Designing a minibinder against a carboxymuconolactone decarboxylase family protein

A tryptophan stands on one of this target's helices, amid a site rich in arginine, lysine and glutamate. The protein is a carboxymuconolactone decarboxylase family member from Chloroflexota, and the binder is a 63-residue miniprotein whose opening loop and first helix supply most of the contacts.

Target sequence: MSRQTKYTPDQLTPEQREQYEVFQKTRKVRADGMMGGPFDPWLLNAELFQRLYSLAGMLWNRTSLDRGLVELAISITGKVYEANVEWTAHAPRAVEYGIPQDVMDTILKGERPVQASPDQLLMYDVSMALLVGHLLPKPLYDRAVATWGERGVVEITAVIGFYVLTSMSLNAFEVQVGPGQVTPFPRSDA

Starting binder: SDPFPEFDGLDGYITFLQIEIKTAKREAAENPGNNLLVAILKAEIKEVRKHLAEALAVKAARQ

This is the structural model for those sequences.
């Protein structure tokens, strides 16, 4: 499963249990009673969980961005950080929201998806500039602002930054994909 | 496509928004002298109430 010590809900502190119940009332828990994904390590600090879960809900439902482009940015982040759970959860969802499967396959190979639509390719270039280049060059910034507005650009940086945090949590705790799921980024010793 | 894939459907999303409002109200009540924080929380509640109203309208239309 992961490096994290397994828990059952009755082992949680009162503050952790409150946050676990927030999750349980709003999402499905696993058969073993754990939440899955990054939520289990985040629960180790109940206040941290509360604020990250709140931010996640906002980023998913209350940005100005097209859902497919958001999923694309998340998937690119997962590719760059080689976060298995992040790619496995979000790349299929990107396809569901209209990103072509061959675009996602190209990204998984580590190649620039030149066949993508203009907005998809722009999102890829913006995401890679921020994730790998650590800067957003003015020509790319100007195109991003022209396409999504300044509000959209700040939302893109927030989505990417949040999922960098998510990817780091998944990698630090070695959170594995579910049973029967393919591991997109195999590890040398696990 | 499901517009709320991270939640247990529309009801999960509605519950999430209701909890957001409750949490913000509690934090504001616990920090009455922090004018900046209280203002931020009141703005958040107003925005979340707008989204909650929209989600509840969608639910009513499905019934």
């Amino acid at each position: 499963m992961s490096r994290q010590t397994k828990y059952t809900p009755d082992q949680l502190t009162p503050e952790q249990r409150e946050q676990y119940e927030v999750f349980q009332k709003t999402r499905k828990v696993r058969a073993d009673g754990m939440m899955g994904g990054p939520f289990d390590p985040w629960l180790l600090n109940a206040e941290l969980f509360q604020r990250l879960y709140s931010l996640a809900g906002m980023l998913w439902n209350r940005t100005s961005l097209d859902r497919g482009l958001v999923e694309l940015a998340i998937s690119i982040t997962g590719k760059v950080y080689e976060a298995n759970v992040e790619w496995t959860a979000h790349a299929p969802r990107a396809v569901e929201y209209g990103i072509p499967q061959d675009v996602m396959d190209t990204i998984l190979k580590g190649e620039r998806p030149v066949q993508a639509s203009p907005d998809q390719l722009l999102m890829y270039d913006v995401s890679m500039a921020l994730l790998v280049g650590h800067l957003l060059p003015k020509p790319l910034y100007d195109r991003a602002v022209a396409t999504w507005g300044e509000r959209g650009v700040v939302e893109i940086t927030a989505v990417i930054g949040f999922y960098v945090l998510t990817s780091m949590s998944l990698n630090a705790f070695e959170v594995q994909v579910g049973p029967g799921q393919v591991t997109p980024f195999p590890r040398s010793d696990a | 496509s499901d517009p709320f894939p991270e939640f247990d459907g529309l009801d999960g999303y509605i519950t999430f928004l209701q909890i957001e409002i409750k949490t913000a109200k509690r934090e504001a009540a616990e920090n009455p002298g922090n004018n900046l924080l209280v203002a931020i929380l009141k703005a958040e509640i107003k925005e979340v109430r707008k989204h909650l109203a929209e989600a509840l309208a969608v639910k009513a239309a499905r019934q």

That tryptophan is the target's W60. All structures and binding outcomes here are computed, with nothing measured at the bench. Each variant makes two swaps in the working design, the best binder so far, and is compared with it.

1. Q: In the binder's first helix, T15 touches target K25 and T26, while F16 rests against target T26, Y53, S54 and G57. Is T15Q with F16R beneficial, detrimental or neutral? A: Strongly detrimental, by prediction. No reliable pose emerges. Arginine may fit poorly in the uncharged patch that holds the ring, though T15Q could share the blame.

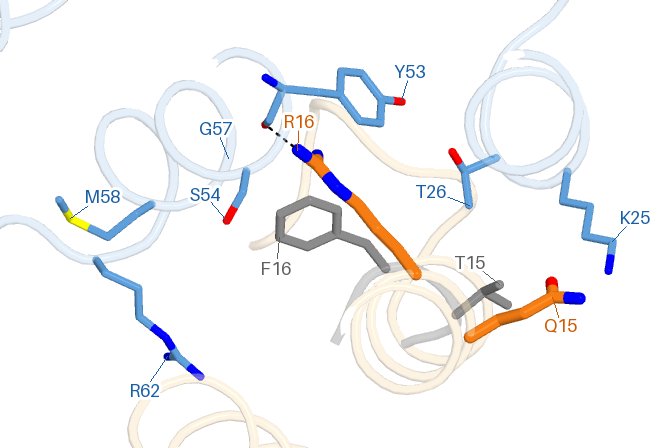
F16R and T15Q near target K25, T26, Y53 and S54, with old side chains gray, new ones orange and target residues blue. Dashes in these pictures mark polar contacts in a single prediction; the text follows the consensus of the predictions, so the two can differ.

2. Q: Binder F7, in the loop, touches target T26, and binder E27, in the first helix, forms a salt bridge with target R51. What verdict describes the predicted effect of F7Y with E27D? A: Decline. The binder's placement becomes uncertain. The added hydroxyl may lack a partner, or the shorter acid may not reach the arginine.

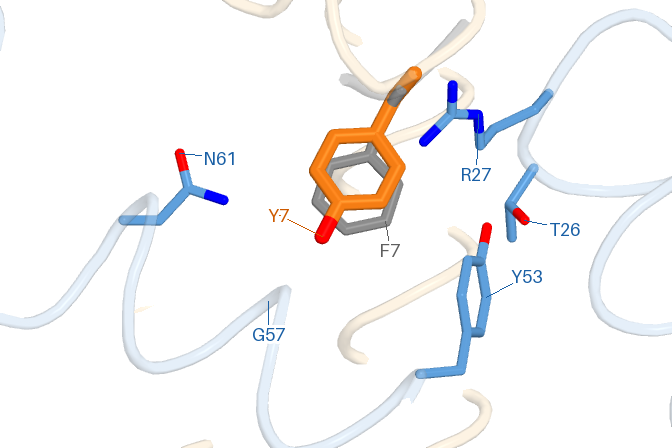
F7Y beside target T26, R27, G57 and N61.

3. Q: Binder F7 meets target T26, and binder R26, in the first helix, pairs with target E18. Is F7M with R26K an improvement or a regression? A: A predicted regression, with no dependable pose. Both swaps are conservative, but methionine lacks a flat ring and lysine lacks arginine's forked tip, and either might matter.

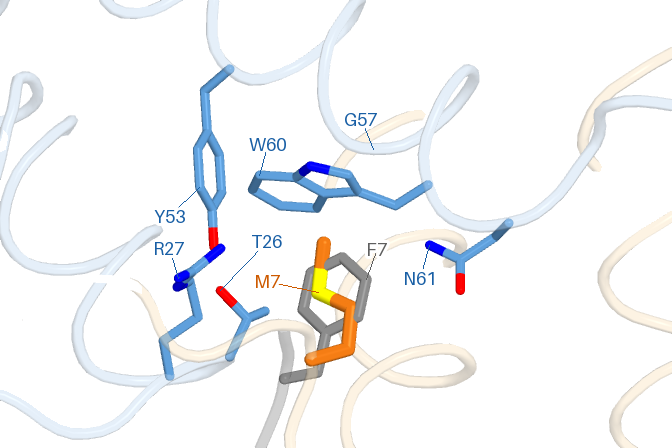
F7M beside target T26, R27 and W60.

4. Q: Binder D8, in the loop, shares a backbone hydrogen bond with target T26 and touches target R27 and K28. Might D8Y, with R26P at the binder's salt bridge to target E18, bind more poorly? A: Yes, poorer binding is expected, and the complex is poorly defined. Tyrosine removes an acid from basic surroundings, while proline cannot form the bridge and probably disturbs the helix.

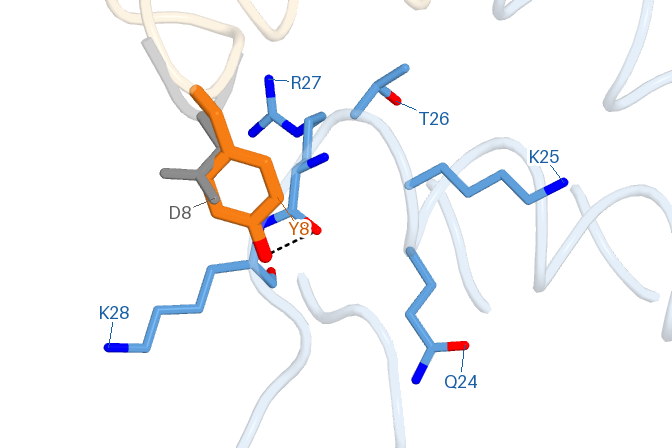
D8Y beside target T26, R27 and K28.

5. Q: Binder F16 lies against target T26, Y53, S54 and G57, and its helix neighbor L17 grazes target R62. Does F16Y with L17D improve binding? A: No, it is predicted to make binding worse. Aspartate near arginine sounds attractive, yet no convincing pose appears. Burying the hydroxyl may be costly, or aspartate may weaken the helix.

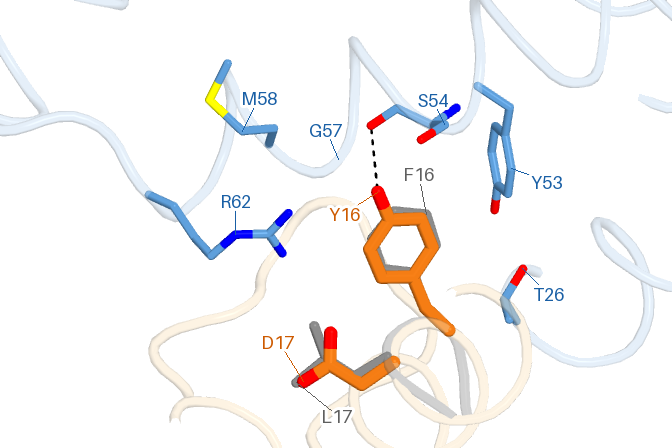
F16Y and L17D near target Y53, S54, G57 and R62.

6. Q: In the binder's loop, F7 touches target T26, and D8 lies along target T26, R27 and K28. Should F7I with D8N bind worse than the working design? A: Yes, worse by prediction, and without a trustworthy pose. The loop loses both a ring and a negative charge, and their effects cannot be separated.

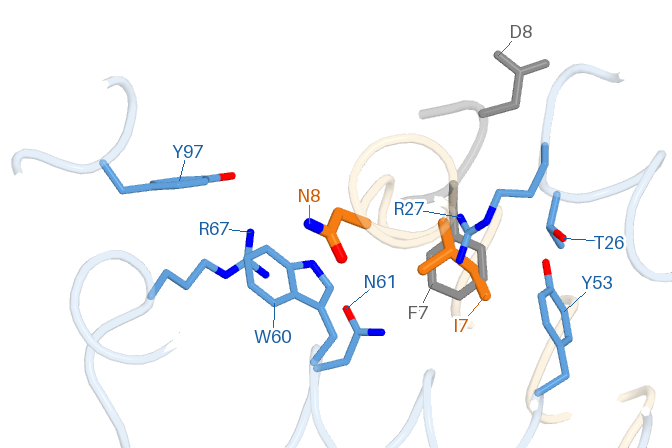
F7I and D8N near target T26, R27 and W60.

7. Q: Binder D8 sits against target T26, R27 and K28, while binder E44, in the second helix, has no lasting target contact. Is D8E with E44T beneficial, detrimental or neutral? A: Neutral in the prediction, so the working design stands. E8 keeps those contacts and adds a hydrogen bond to the target's K28 backbone, and binder T44 stays clear. Either acid seems to suit this basic loop.

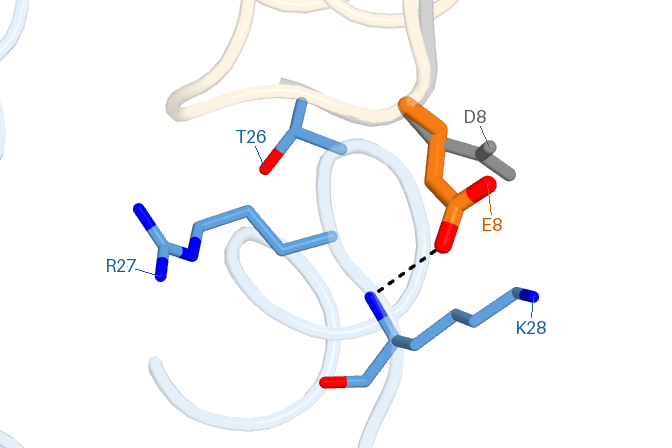
D8E beside target T26, R27 and K28.

8. Q: The binder's loop residue P5 touches target R93 and Y97, and its first-helix Y13 touches target N61. What change is expected from P5E with Y13F? A: None to speak of, and neither swap is kept. Binder E5 forms a salt bridge with target R93 but leaves Y97 and nears the like-charged E96, so gains and losses may cancel. Binder F13 still meets target N61, as the backbone of binder P3 now does.

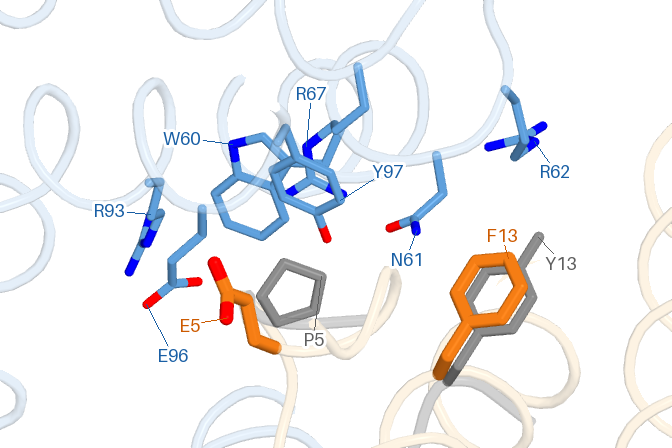
P5E and Y13F near target N61, R93, E96 and Y97.

9. Q: Binder P5 touches target R93 and Y97, and binder F16 covers target T26, Y53, S54 and G57. Is P5Y with F16W an improvement or a regression? A: A large predicted improvement, and both swaps enter the working design. Binder Y5 keeps proline's partners, adds target R67 and hydrogen-bonds to target E71. Binder W16 touches the same residues as before. Tyrosine is the likelier contributor, since its ring can lie against arginines while its hydroxyl reaches the acid.

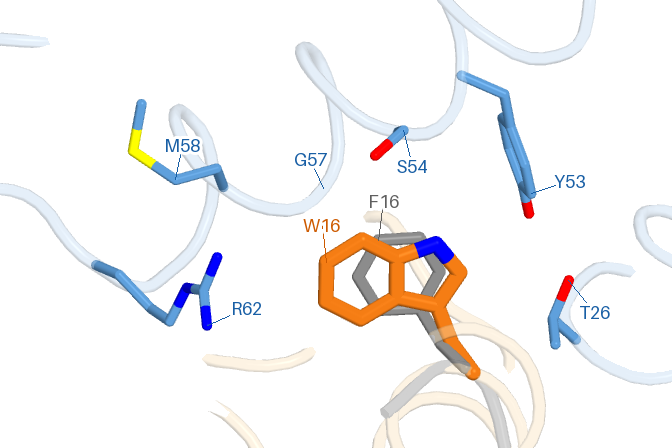
F16W beside target T26, Y53, S54 and G57.

10. Q: Binder F7 now nestles against target T26, G57 and W60, and binder D8 still follows target T26, R27 and K28. Might F7V with D8W bind more poorly? A: Yes, far poorer binding is expected, with no settled pose. Valine may be too small to stand in for the ring, and tryptophan trades a complementary charge for bulk.

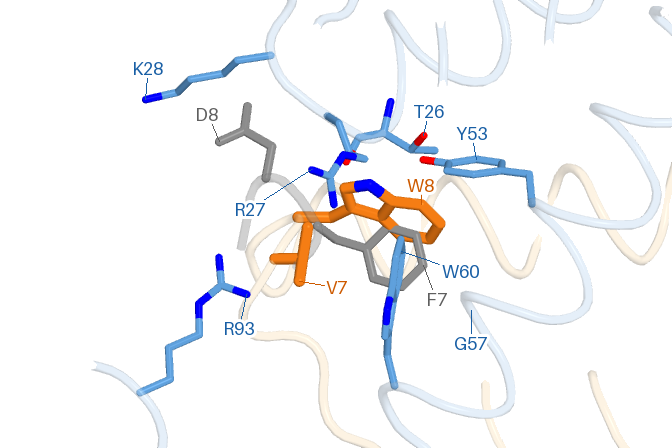
D8W and F7V, laid onto the earlier design's pose, near target T26, R27, K28 and W60.

11. Q: Binder W16 contacts target T26, Y53, S54 and G57, while binder E47, in the second helix, makes no steady contact. Does W16F with E47D improve binding? A: Yes, by prediction, and both swaps are carried forward. The restored F16 has the same partners and binder D47 stays off the target, so the contacts do not explain the gain. It does suggest that the earlier advance came from Y5.

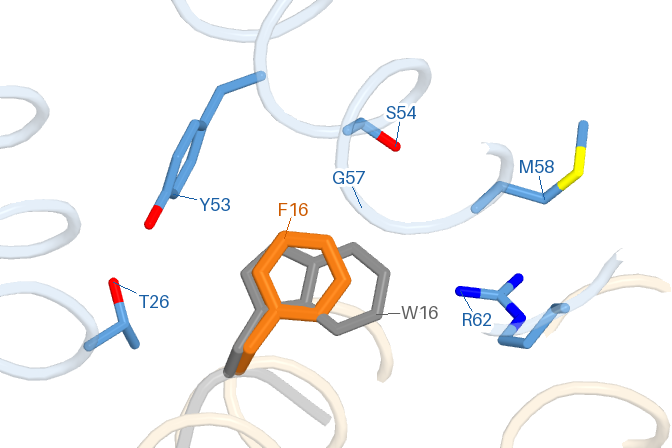
W16F beside target T26, Y53, S54 and G57.

12. Q: In the binder's loop, P3 hydrogen-bonds through its backbone to target N61 and R67. Binder E6 touches target W60, sits near the like-charged E71, and holds R27 by a salt bridge and a backbone hydrogen bond. Should P3V with E6P bind worse? A: Yes, it is predicted to be far worse. Binder V3 retains only the bond to target R67, and P6 keeps its backbone bond but loses the bridge. Binder Y5 parts from target E71 and Y97, suggesting that the loop shifts despite a few new contacts.

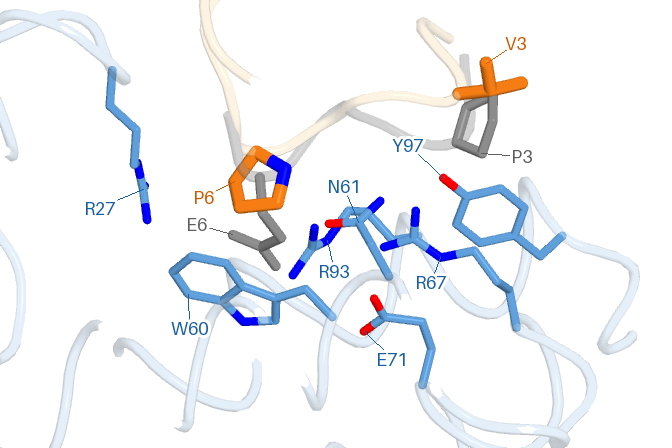
E6P and P3V near target R27, W60, N61 and R67.

13. Q: Binder F4, in the loop, only brushes target N61, while binder Y13 lies against target N61 and R62. Is F4Q with Y13F beneficial, detrimental or neutral? A: Strongly detrimental in the prediction, which yields no clear pose. Y13F appeared tolerated in variant 8, so suspicion falls on F4Q. That ring may shape the loop, although its scant target contact offers no explanation.

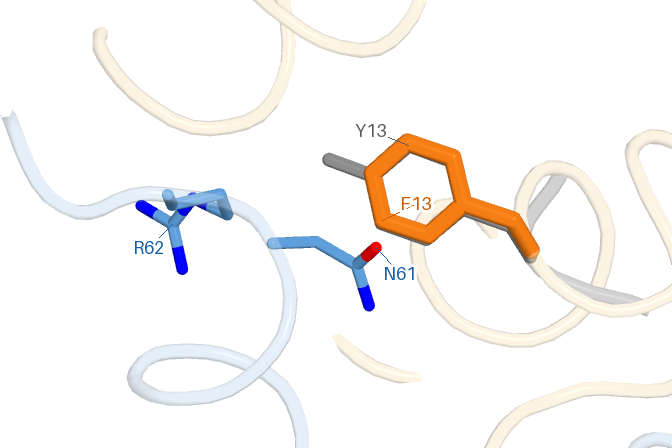
Y13F beside target N61 and R62.

14. Q: Binder P3 bonds to target N61 and R67, and binder E6 bridges to target R27 beside W60. What word describes the predicted effect of P3I with E6R? A: Decline, and a steep one. Binder R6 hydrogen-bonds to target H90 but brings positive charge near R27 and R93, which probably repel it. Binder I3 merely grazes target N61, and binder S1 loses target E96 and Y97.

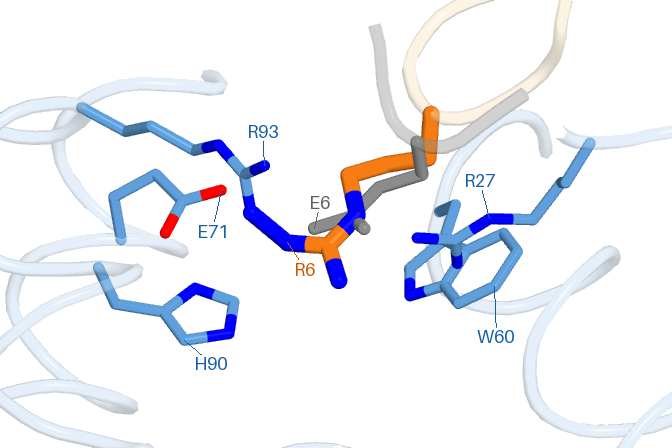
E6R among target R27, W60, H90 and R93.

15. Q: Binder Y5 spans target R67, E71, R93 and Y97, and binder E6 pairs with target R27. Is Y5P with E6Y an improvement or a regression? A: A large predicted regression. Binder Y6 hydrogen-bonds to target E71 and H90, but the salt bridge goes, and binder P5 touches only target R67. Binder S1 and P3 also lose hydrogen bonds. Moving the tyrosine one place along apparently cannot replace what is lost.

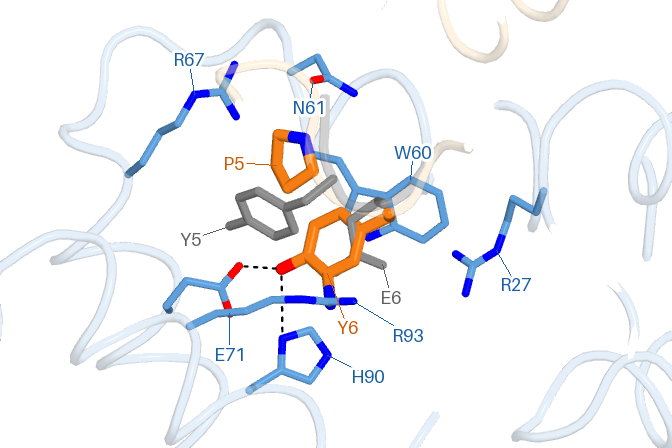
E6Y and Y5P near target R27, R67, E71 and H90.

16. Q: Binder E6 bridges to target R27, and binder F7 rests against target T26, G57 and W60. Might E6Y with F7L bind more poorly? A: Yes, much poorer binding is expected. Binder Y6 again bonds to target E71 and H90 without the bridge, and binder L7 gains target R27 but loses G57. Binder Y5 no longer lies against target E71, so the two tyrosines may compete for it.

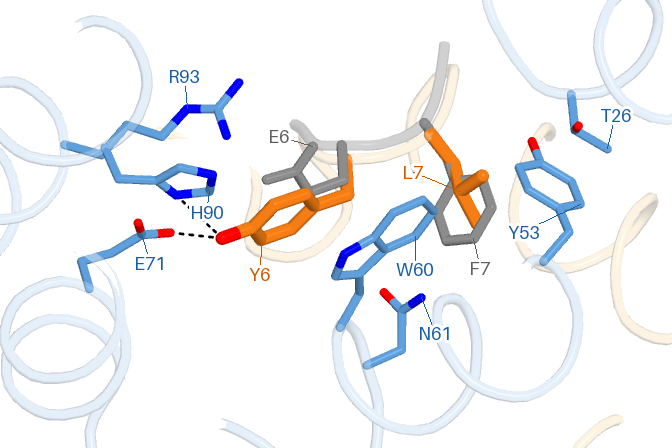
E6Y and F7L near target T26, W60, E71 and H90.

The best design overall is variant 11, which differs from the start by P5Y and E47D. It has a confidently modelled interface and is predicted to bind far better.

Final binder: SDPFYEFDGLDGYITFLQIEIKTAKREAAENPGNNLLVAILKAEIKDVRKHLAEALAVKAARQ

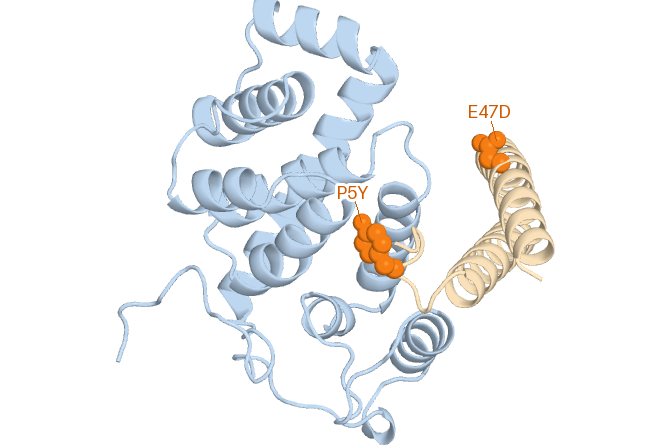
The final complex, with the target pale blue, the binder pale orange and the changed side chains as orange spheres.

What does this target want? Because the swaps come in pairs, each preference is an inference. The predictions favor tyrosine at binder position 5, reaching target R67, E71, R93 and Y97, and glutamate at 6, pairing with target R27. They favor phenylalanine at binder position 7 against target T26 and W60, an acid at 8 beside target R27 and K28, and a nonpolar ring at 16 over target S54 and G57, with phenylalanine in the best design. They also support keeping binder P3, F4 and R26. They disfavor arginine at binder position 6 or 16, losing the acid at 6 or 8, and every replacement tried for F7.